Designing a helical minibinder against a Terriglobus acetyltransferase

The site on this putative acetyltransferase from Terriglobus posed a problem of mixed chemistry. Its strands and flanking helices displayed acidic, basic and amide side chains among aromatic and aliphatic ones, so a binder had to cover nonpolar surface without stranding polar groups away from water. All structures and binding effects described here were computed, and none was measured.

Target sequence: MEYLHTAEHPATRTPARYYRMVSPDGEHVGNINLRLDNSEAITRYAGHIGYEVLPEHRGHRYAANAVRLMIPIAREHGIDPLWITCDPGNTASRRTLELAGAEYVETVSVLYNNAIFLAGHPRKCRYRLQTAQESNAHKVPSEQP

Starting binder, 63 residues with two helices: MEELIKQLKENRKDKKKVLDSIHKKYKKSKSKKEKKELLEKYFDAYIAFTRTFDSLIIAIMKQ

Modelled complex:
């Protein structure tokens, strides 16, 4: 979460910020990116968020924590809701999004192309996180533990 | 269009191999300087790998 790199895309217009995930011990454990674009390709299929936790560091909720850290950044860029997608069979990612507080919305078909989309990534589960709420100092009783 | 998508898939496999290779070297390194350099290379590789996915989705959407 220490390194920010905003890059213009070379062939497509997909502006994004890229971050390193670092554990409390200073270990590099993964990466997360935030796409600063609200096109249908992003909001419906790719999602605003992509992340990967290194295999040896999985099972520690690093991804869920990193997703939550993206919320204020997304808000600064006027992104609300924050859309995140994953494959329906990716139970680890679905659990990560639930732990991050994301709401399941629907599962959609990615635009099918015959032999090119081999092996069953033709559908995406769409999750959302609201980014603008509860910043306004309102002490809603239902928000307490 | 299919040719572009096949090229993007192949490129994505190449970027994944680079990413994994850098990760393996990082785990083995005992040098602070080398580890720092490998982390920067890993970050560049991660960005490249991630953009192959974005490019693939956008190419499919354009039909």
């Amino acid at each position: 979460m220490e390194y920010l790199h905003t890059a213009e895309h070379p062939a497509t217009r997909t502006p994004a910020r890229y971050y390193r995930m670092v554990s409390p011990d200073g270990e590099h454990v993964g990466n997360i990116n935030l796409r600063l674009d609200n096109s249908e390709a992003i909001t419906r299929y790719a999602g605003h968020i992509g992340y990967e936790v290194l295999p040896e560091h999985r099972g520690h909720r690093y991804a869920a924590n990193a997703v939550r850290l993206m919320i204020p950044i997304a808000r600064e860029h006027g992104i609300d809701p924050l859309w995140i997608t994953c494959d329906p069979g990716n139970t680890a990612s679905r659990r990560t999004l639930e732990l991050a507080g994301a709401e399941y919305v629907e599962t959609v078909s990615v635009l099918y192309n015959n032999a090119i989309f081999l092996a069953g990534h033709p559908r995406k589960c769409r999750y959302r996180l609201q980014t603008a709420q509860e910043s306004n100092a309102h002490k809603v009783p239902s928000e307490q533990p | 269009m299919e040719e572009l998508i096949k090229q993007l898939k192949e490129n994505r496999k190449d970027k994944k191999k680079v990413l994994d290779s850098i990760h393996k070297k990082y785990k083995k390194s005992k040098s602070k300087k080398e580890k720092k350099e490998l982390l920067e290379k890993y970050f560049d590789a991660y960005i490249a790998f991630t953009r192959t996915f974005d490019s693939l989705i956008i190419a499919i959407m354009k039909q």

Each candidate carried substitutions made in the template, meaning the best binder up to that point. Residues belong to the binder unless identified as the target's.

The first candidate combined Lys9 to Asp, Phe43 to Tyr and Arg51 to Ala, and predicted affinity decreased sharply. Phe43 had rested against target Tyr18 and Tyr19, while the two basic residues only grazed the surface. The candidate could not be placed reliably on the target, leaving the cause unresolved.

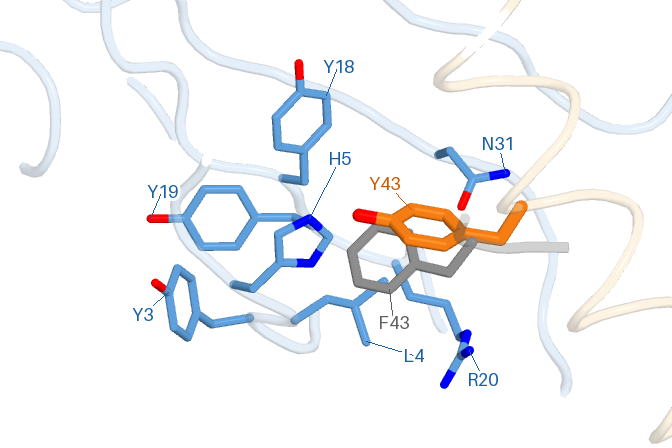
Phe43 to Tyr near target Tyr18, Tyr19, Arg20 and Asn31, with the old side chain gray, the new one orange and target residues blue. Throughout, dashed lines are the polar contacts of just the one model drawn; the text follows the consensus of the predictions, so the two can differ.

Tyr42 to Arg, Thr50 to Asn and Ser55 to Thr were together predicted to boost binding. Tyr42 had leaned on target His28, whereas arginine formed a salt bridge with target Glu52. Asn50 kept threonine's contact with target Tyr18 and added hydrogen bonds to that residue and target Asn33, although Tyr46 lost its own bond to the latter. Position 55 made no lasting contact in either form. Better pairing with the polar groups on the strands probably explained the gain, and all three substitutions entered the template.

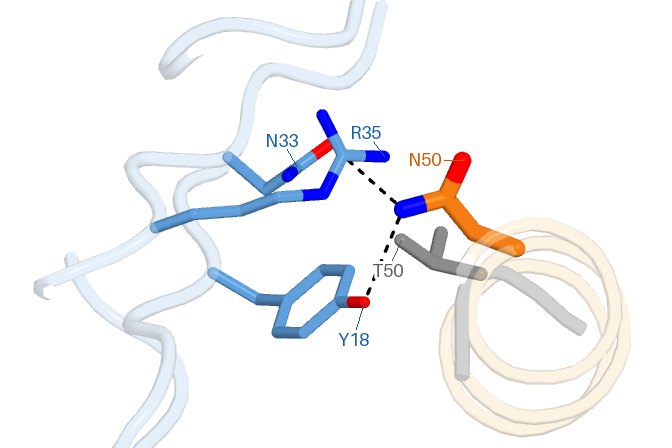
Thr50 to Asn beside target Tyr18, Asn33 and Arg35.

With His23 to Tyr and Phe53 to Tyr, predicted affinity increased. Tyr23 preserved histidine's hydrogen bond to target Glu56 and also lay against target Leu54 and Pro55. Tyr53 stayed on target Ala46 and turned a simple contact with target Lys124 into a hydrogen bond. Both places plausibly suited a ring tipped with a hydroxyl, and this candidate became the template.

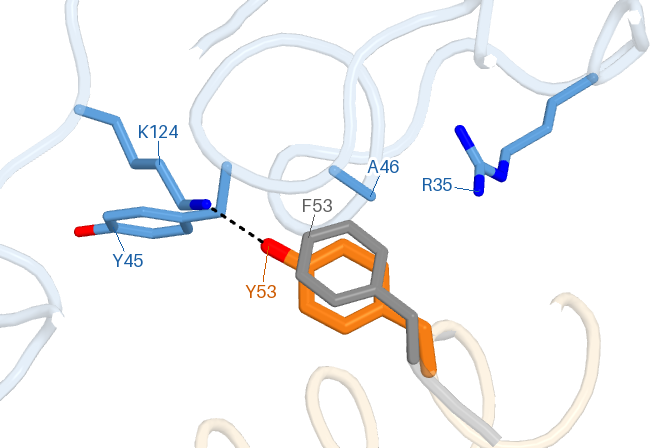
Phe53 to Tyr among target Arg35, Tyr45, Ala46 and Lys124.

Pairing Tyr23 to Val with Ile60 to Ala was predicted to diminish binding greatly. Valine lost all of tyrosine's contacts with target Leu54, Pro55 and Glu56, while alanine still touched target Phe117. That pointed toward position 23, without excluding a cost from the smaller residue at 60. The template stood.

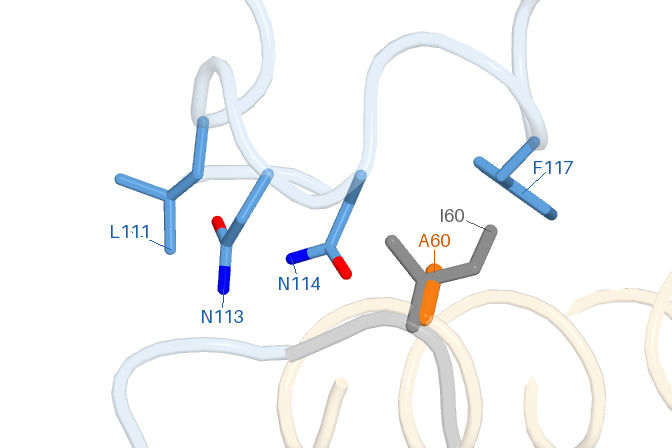
Ile60 to Ala near target Leu111, Asn113, Asn114 and Phe117.

Next came Lys27 to Tyr, Ile47 to Phe and Asn50 to Met, with a large decrease in predicted affinity. In the template, Lys27 skimmed target Glu56, Ile47 met target His9 and Tyr18, and Asn50 hydrogen-bonded to target Tyr18, Asn33 and Arg35. Methionine cannot reproduce an amide's bonding, but without a dependable model of the complex that explanation remained a guess. None was kept.

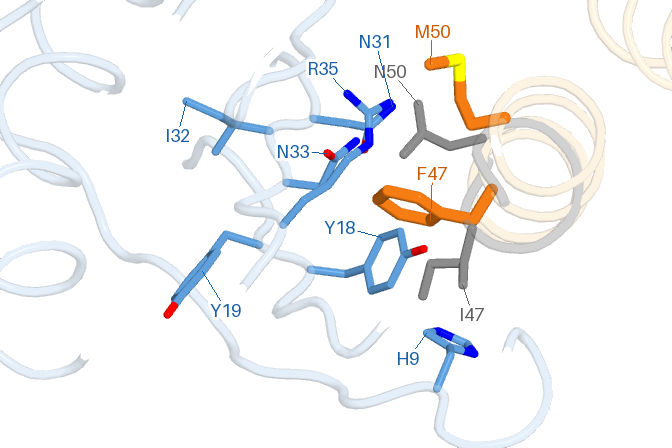
Ile47 to Phe and Asn50 to Met, with target His9, Tyr18, Asn33 and Arg35.

Predicted affinity after Tyr23 to Lys, Arg42 to Lys and Ile47 to Leu decreased steeply, and the template was retained. No trustworthy binding arrangement emerged. Keeping a positive charge opposite target Glu52 and an aliphatic group by target Tyr18 looked conservative, yet both side chains changed shape, and the ring over target Leu54 and Pro55 disappeared at the same time.

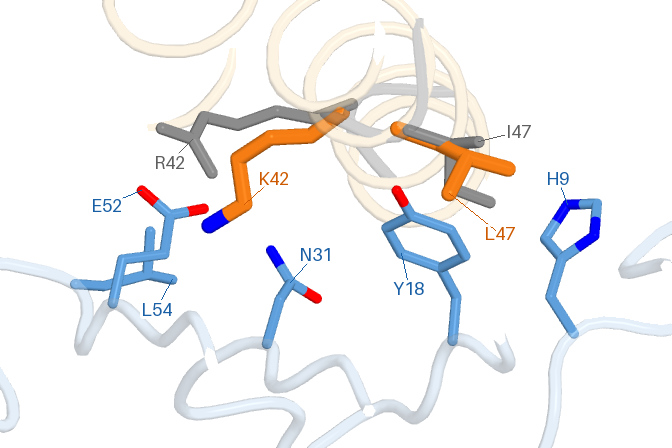
Ile47 to Leu and Arg42 to Lys, laid onto the earlier design's pose near target His9, Tyr18, Glu52 and Leu54.

Tyr23 to Val with Ile57 to Val was predicted to diminish binding severely. Val57 maintained the contact with target Ala41, but Val23 again lost hold of the target. Elsewhere, Asn50 lost its bond to target Asn33, and binder Glu40 gained a salt bridge to target Arg20. Two discarded candidates now shared Val23, strengthening the inference that this position needed more reach.

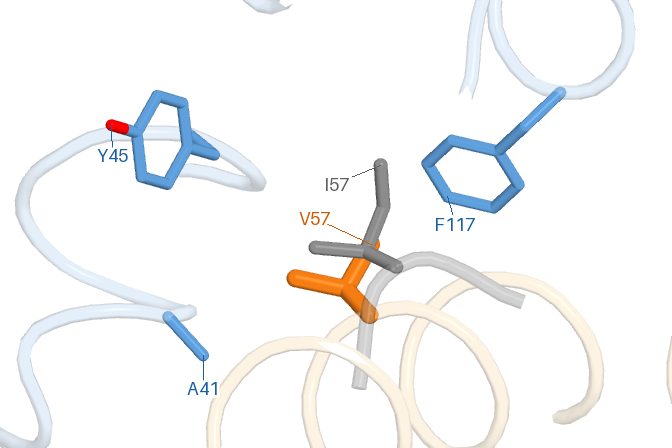
Ile57 to Val beside target Ala41, Tyr45 and Phe117.

The combination of Tyr26 to Lys and Arg42 to Tyr decreased predicted affinity by a wide margin and was dropped. Lys26 replaced a hydrogen bond to target Glu56 with a salt bridge, while Tyr42 made the reverse exchange at target Glu52 and touched target Leu54. Charge pairing may have been worth more at the strand glutamate than at the helical one, although the contacts did not explain so large a loss.

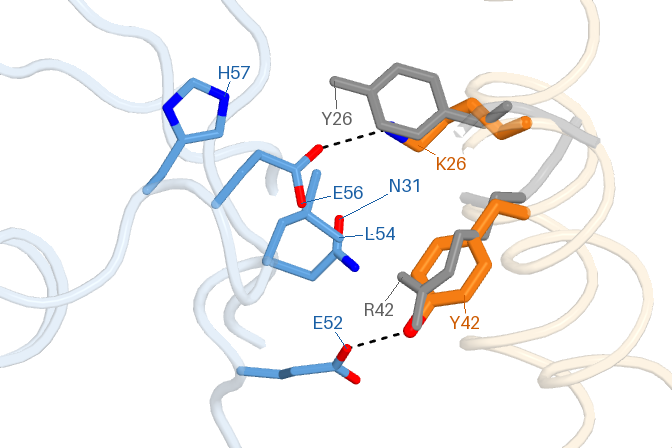
Arg42 to Tyr and Tyr26 to Lys, with target Glu52, Leu54 and Glu56.

A candidate bearing Lys9 to Val, Leu39 to His and Tyr46 to Ser showed a large decrease in predicted affinity. Lys9 had bonded to the backbone of target Ile116, and Leu39 had covered target His28 and Leu54. Tyr46 had spanned target Tyr18, Asn31 and Glu52 while bonding to target Asn33, far more surface than serine could cover. The new complex was too uncertain to interpret, and the template stayed.

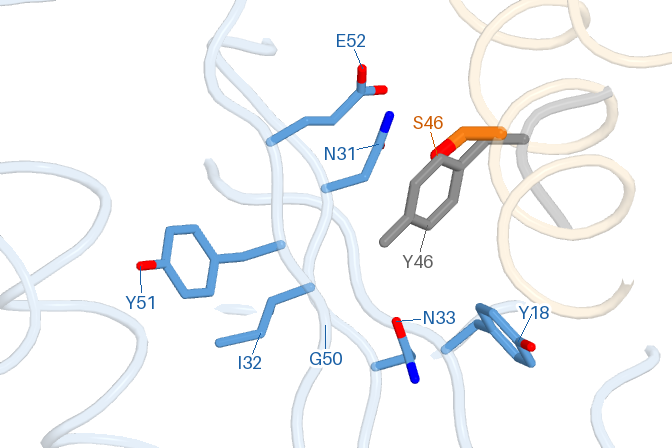
Tyr46 to Ser, laid onto the earlier design's pose near target Tyr18, Asn31, Asn33 and Glu52.

Phe43 to Ser and Tyr53 to Phe were predicted to diminish binding. Ser43 hydrogen-bonded to target Asn31 but gave up the ring's contacts with target Tyr18, Tyr19 and Arg20. Phe53 remained on target Ala46, lacking the hydroxyl that had bonded to target Lys124. Either loss could have mattered, and neither substitution was carried forward.

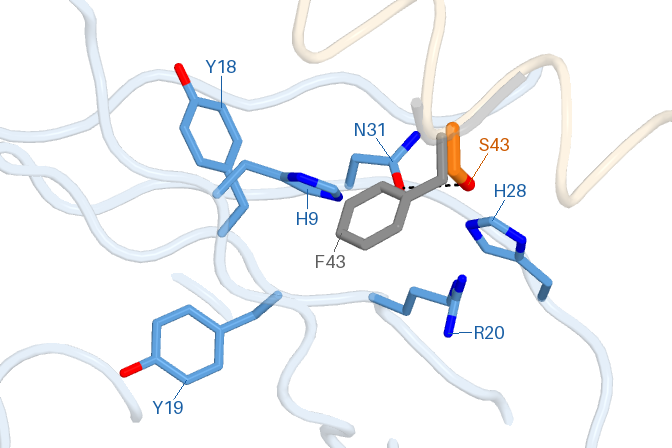
Phe43 to Ser among target Tyr18, Tyr19, Arg20 and Asn31.

When Lys27 to Met, Arg42 to Leu and Ile60 to Glu were combined, predicted affinity decreased heavily. The binder found no convincing placement. Lys27 had been marginal, so likelier causes were removing the partner of target Glu52 and putting a carboxylate where isoleucine had met target Phe117. The template was unchanged.

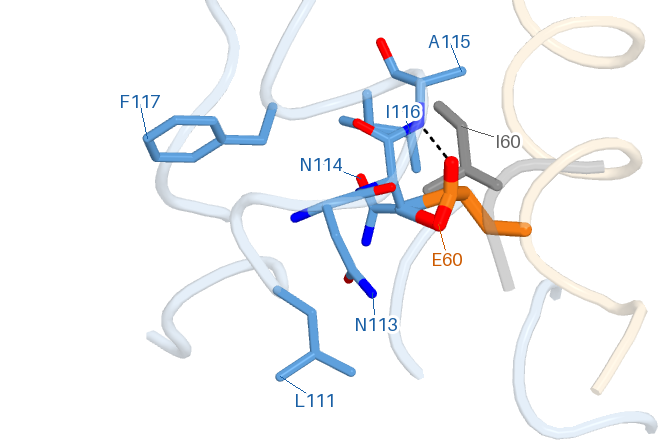
Ile60 to Glu near target Leu111, Asn114, Ile116 and Phe117.

Met1 to Pro, Glu40 to Asp and Met61 to Val were predicted to boost binding. Asp40 formed a salt bridge with target Arg20, which the longer glutamate had made in some earlier models but not in the template. A less flexible side chain may have held that pairing more steadily. Val61 kept methionine's contacts with target Ala41 and Tyr45 while leaving the target's Glu40, and neither residue at position 1 engaged the surface. All three passed into the template.

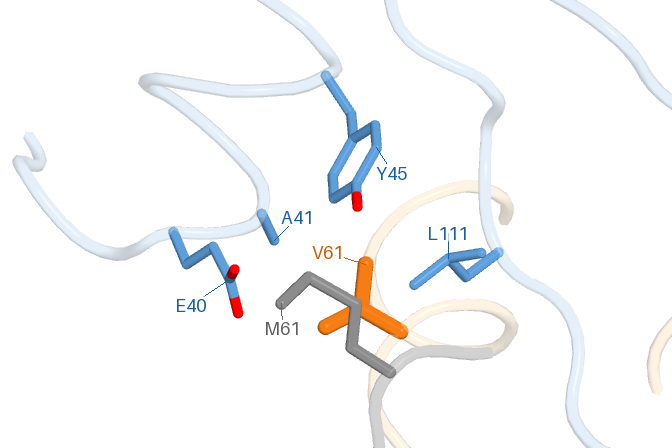
Met61 to Val beside target Glu40, Ala41 and Tyr45.

For Tyr23 to Asn, Arg42 to Met and Ile60 to Leu, the result was a steep decrease in predicted affinity. Asn23 merely brushed target Leu54 and Pro55, and both it and Tyr26 lacked the former bonds to target Glu56. Met42 touched target Leu54 but could not pair with target Glu52. Leu60 traded contact with target Tyr112 for glancing ones nearby. With several regions apparently loosened, the candidate was set aside.

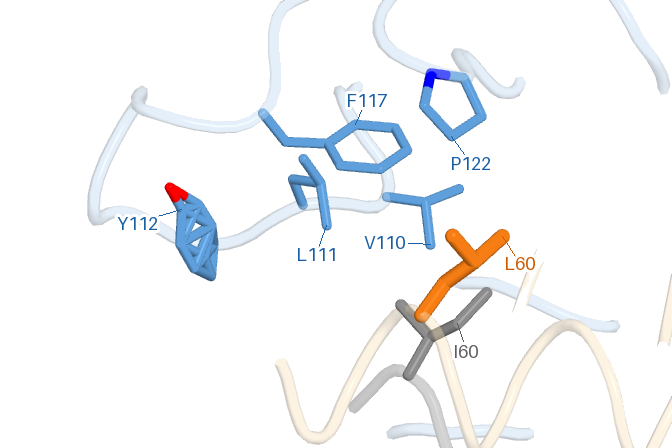
Ile60 to Leu among target Val110, Leu111, Tyr112, Phe117 and Pro122.

Introducing Ile5 to Val, Arg42 to Val and Phe43 to Leu was predicted to diminish binding greatly, so the template held. Ile5 had hardly reached target Tyr112, but the other substitutions removed the charge facing target Glu52 and the ring against target Tyr18, Tyr19, Arg20 and Asn31. Those adjacent losses were a plausible cause, though no reliable geometry was available to check.

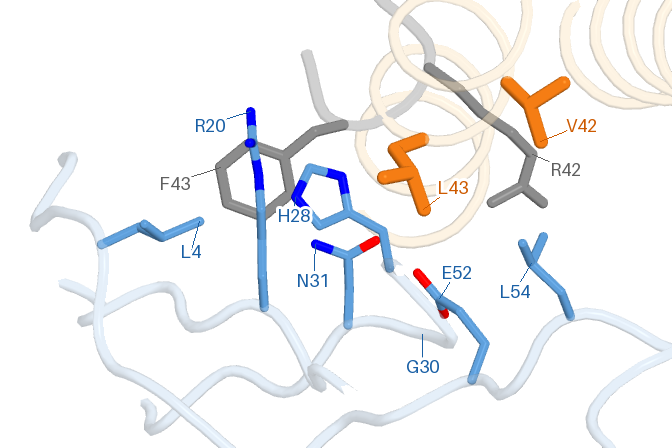
Phe43 to Leu and Arg42 to Val, with target Arg20, Asn31, Glu52 and Leu54.

Leu39 to Met, Phe43 to His and Gln63 to Glu decreased predicted affinity sharply. Methionine covered target His28 and Leu54 as leucine had. His43 bonded to target Asn31 and touched target Leu4 and Arg20, but left target Tyr18 and Tyr19. Glu63 lost a backbone hydrogen bond with target Asn113. As with serine, a polar bond at 43 seemed a poor exchange for phenylalanine's coverage, although other losses accompanied it. None was adopted.

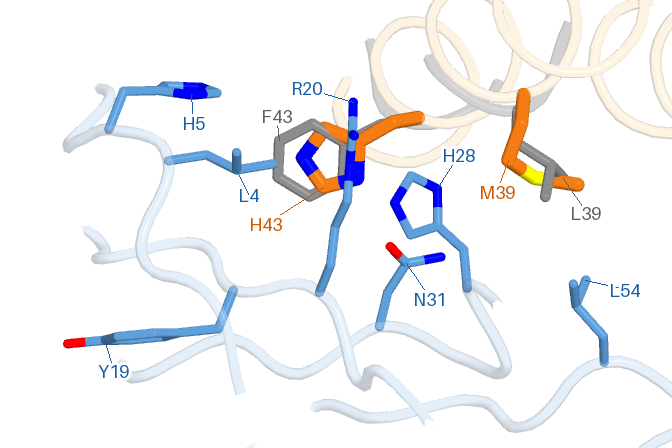
Phe43 to His and Leu39 to Met near target Leu4, Arg20, His28, Asn31 and Leu54.

With Tyr46 to Trp and Thr52 to Val, predicted affinity increased. The indole retained tyrosine's contacts with target Tyr18, Asn31 and Glu52 and spread over target Ile32, Asn33, Gly50 and Tyr51. Its hydrogen bond went to target Glu52 instead of target Asn33. Binder position 52 stayed off the interface, making tryptophan the likelier contributor, though it was never tested alone. The pair joined the template, even though Asn50 lost its bonds to target Tyr18 and Asn33.

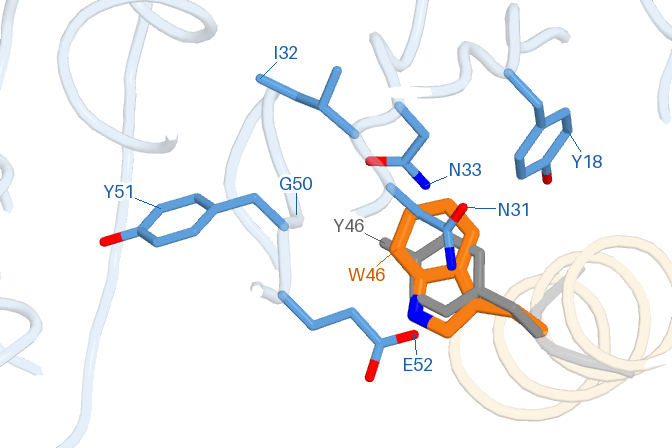
Tyr46 to Trp with target Tyr18, Asn31, Ile32, Asn33, Gly50, Tyr51 and Glu52.

Phe43 to Leu, Ile47 to Gln and Val61 to Leu were predicted to diminish binding and were not kept. Leu43 still met target Tyr18 and Asn31 and picked up target His9, but lost target His5, Tyr19 and Arg20. Gln47 and Leu61 preserved their predecessors' partners, while Trp46 lost its bond to target Glu52. A poorer fit over the strands seemed the simplest reading.

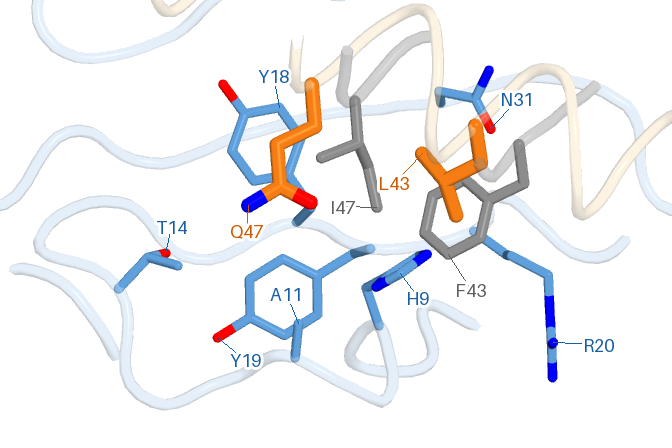
Phe43 to Leu and Ile47 to Gln near target His9, Tyr18, Tyr19, Arg20 and Asn31.

The best design overall was the candidate that introduced Trp46 and Val52, and its predicted affinity was greatly increased over the start. It also inherited Pro1, Tyr23, Asp40, Arg42, Asn50, Tyr53, Thr55 and Val61, and its interface was modelled with confidence.

Final sequence: PEELIKQLKENRKDKKKVLDSIYKKYKKSKSKKEKKELLDKRFDAWIAFNRVYDTLIIAIVKQ

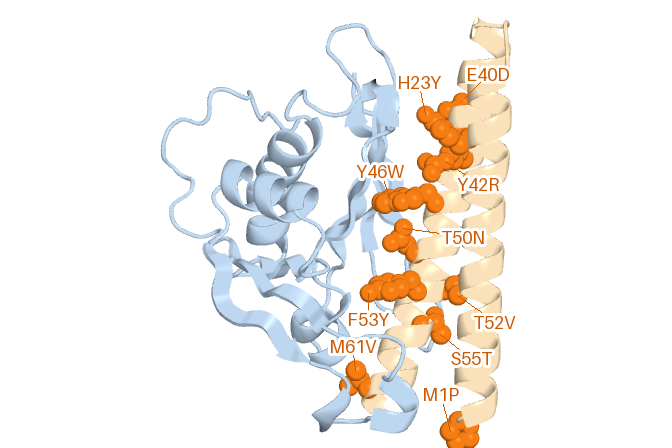
The whole final complex, with the target pale blue, the binder pale orange and side chains that differ from the start shown as orange spheres.

Against this target, the predictions favored large aromatic side chains from the second helix lying across the strands: Phe43 by target Tyr18, Tyr19 and Arg20, and Trp46 over target Asn31 to Asn33 and Gly50 to Glu52. Around them they favored complementary charges, with Arg42 facing target Glu52, Asp40 facing target Arg20, and the unvaried Asp54 joining the amide of Asn50 at target Arg35. On the first helix, Tyr23 covered target Leu54 and Pro55 and shared target Glu56 with Tyr26. Aliphatic residues at 39, 47, 57, 58, 60 and 61 completed the surface along with Tyr53, whose bond to target Lys124 did not persist in the final model.

The predictions disfavored candidates that put a short or flexible nonaromatic residue at 23, gave up arginine at 42, replaced phenylalanine at 43 or shrank the ring at 46 to serine. Because substitutions always came in groups, the best-supported preferences were the recurring ones: tyrosine at 23, arginine at 42 and phenylalanine at 43.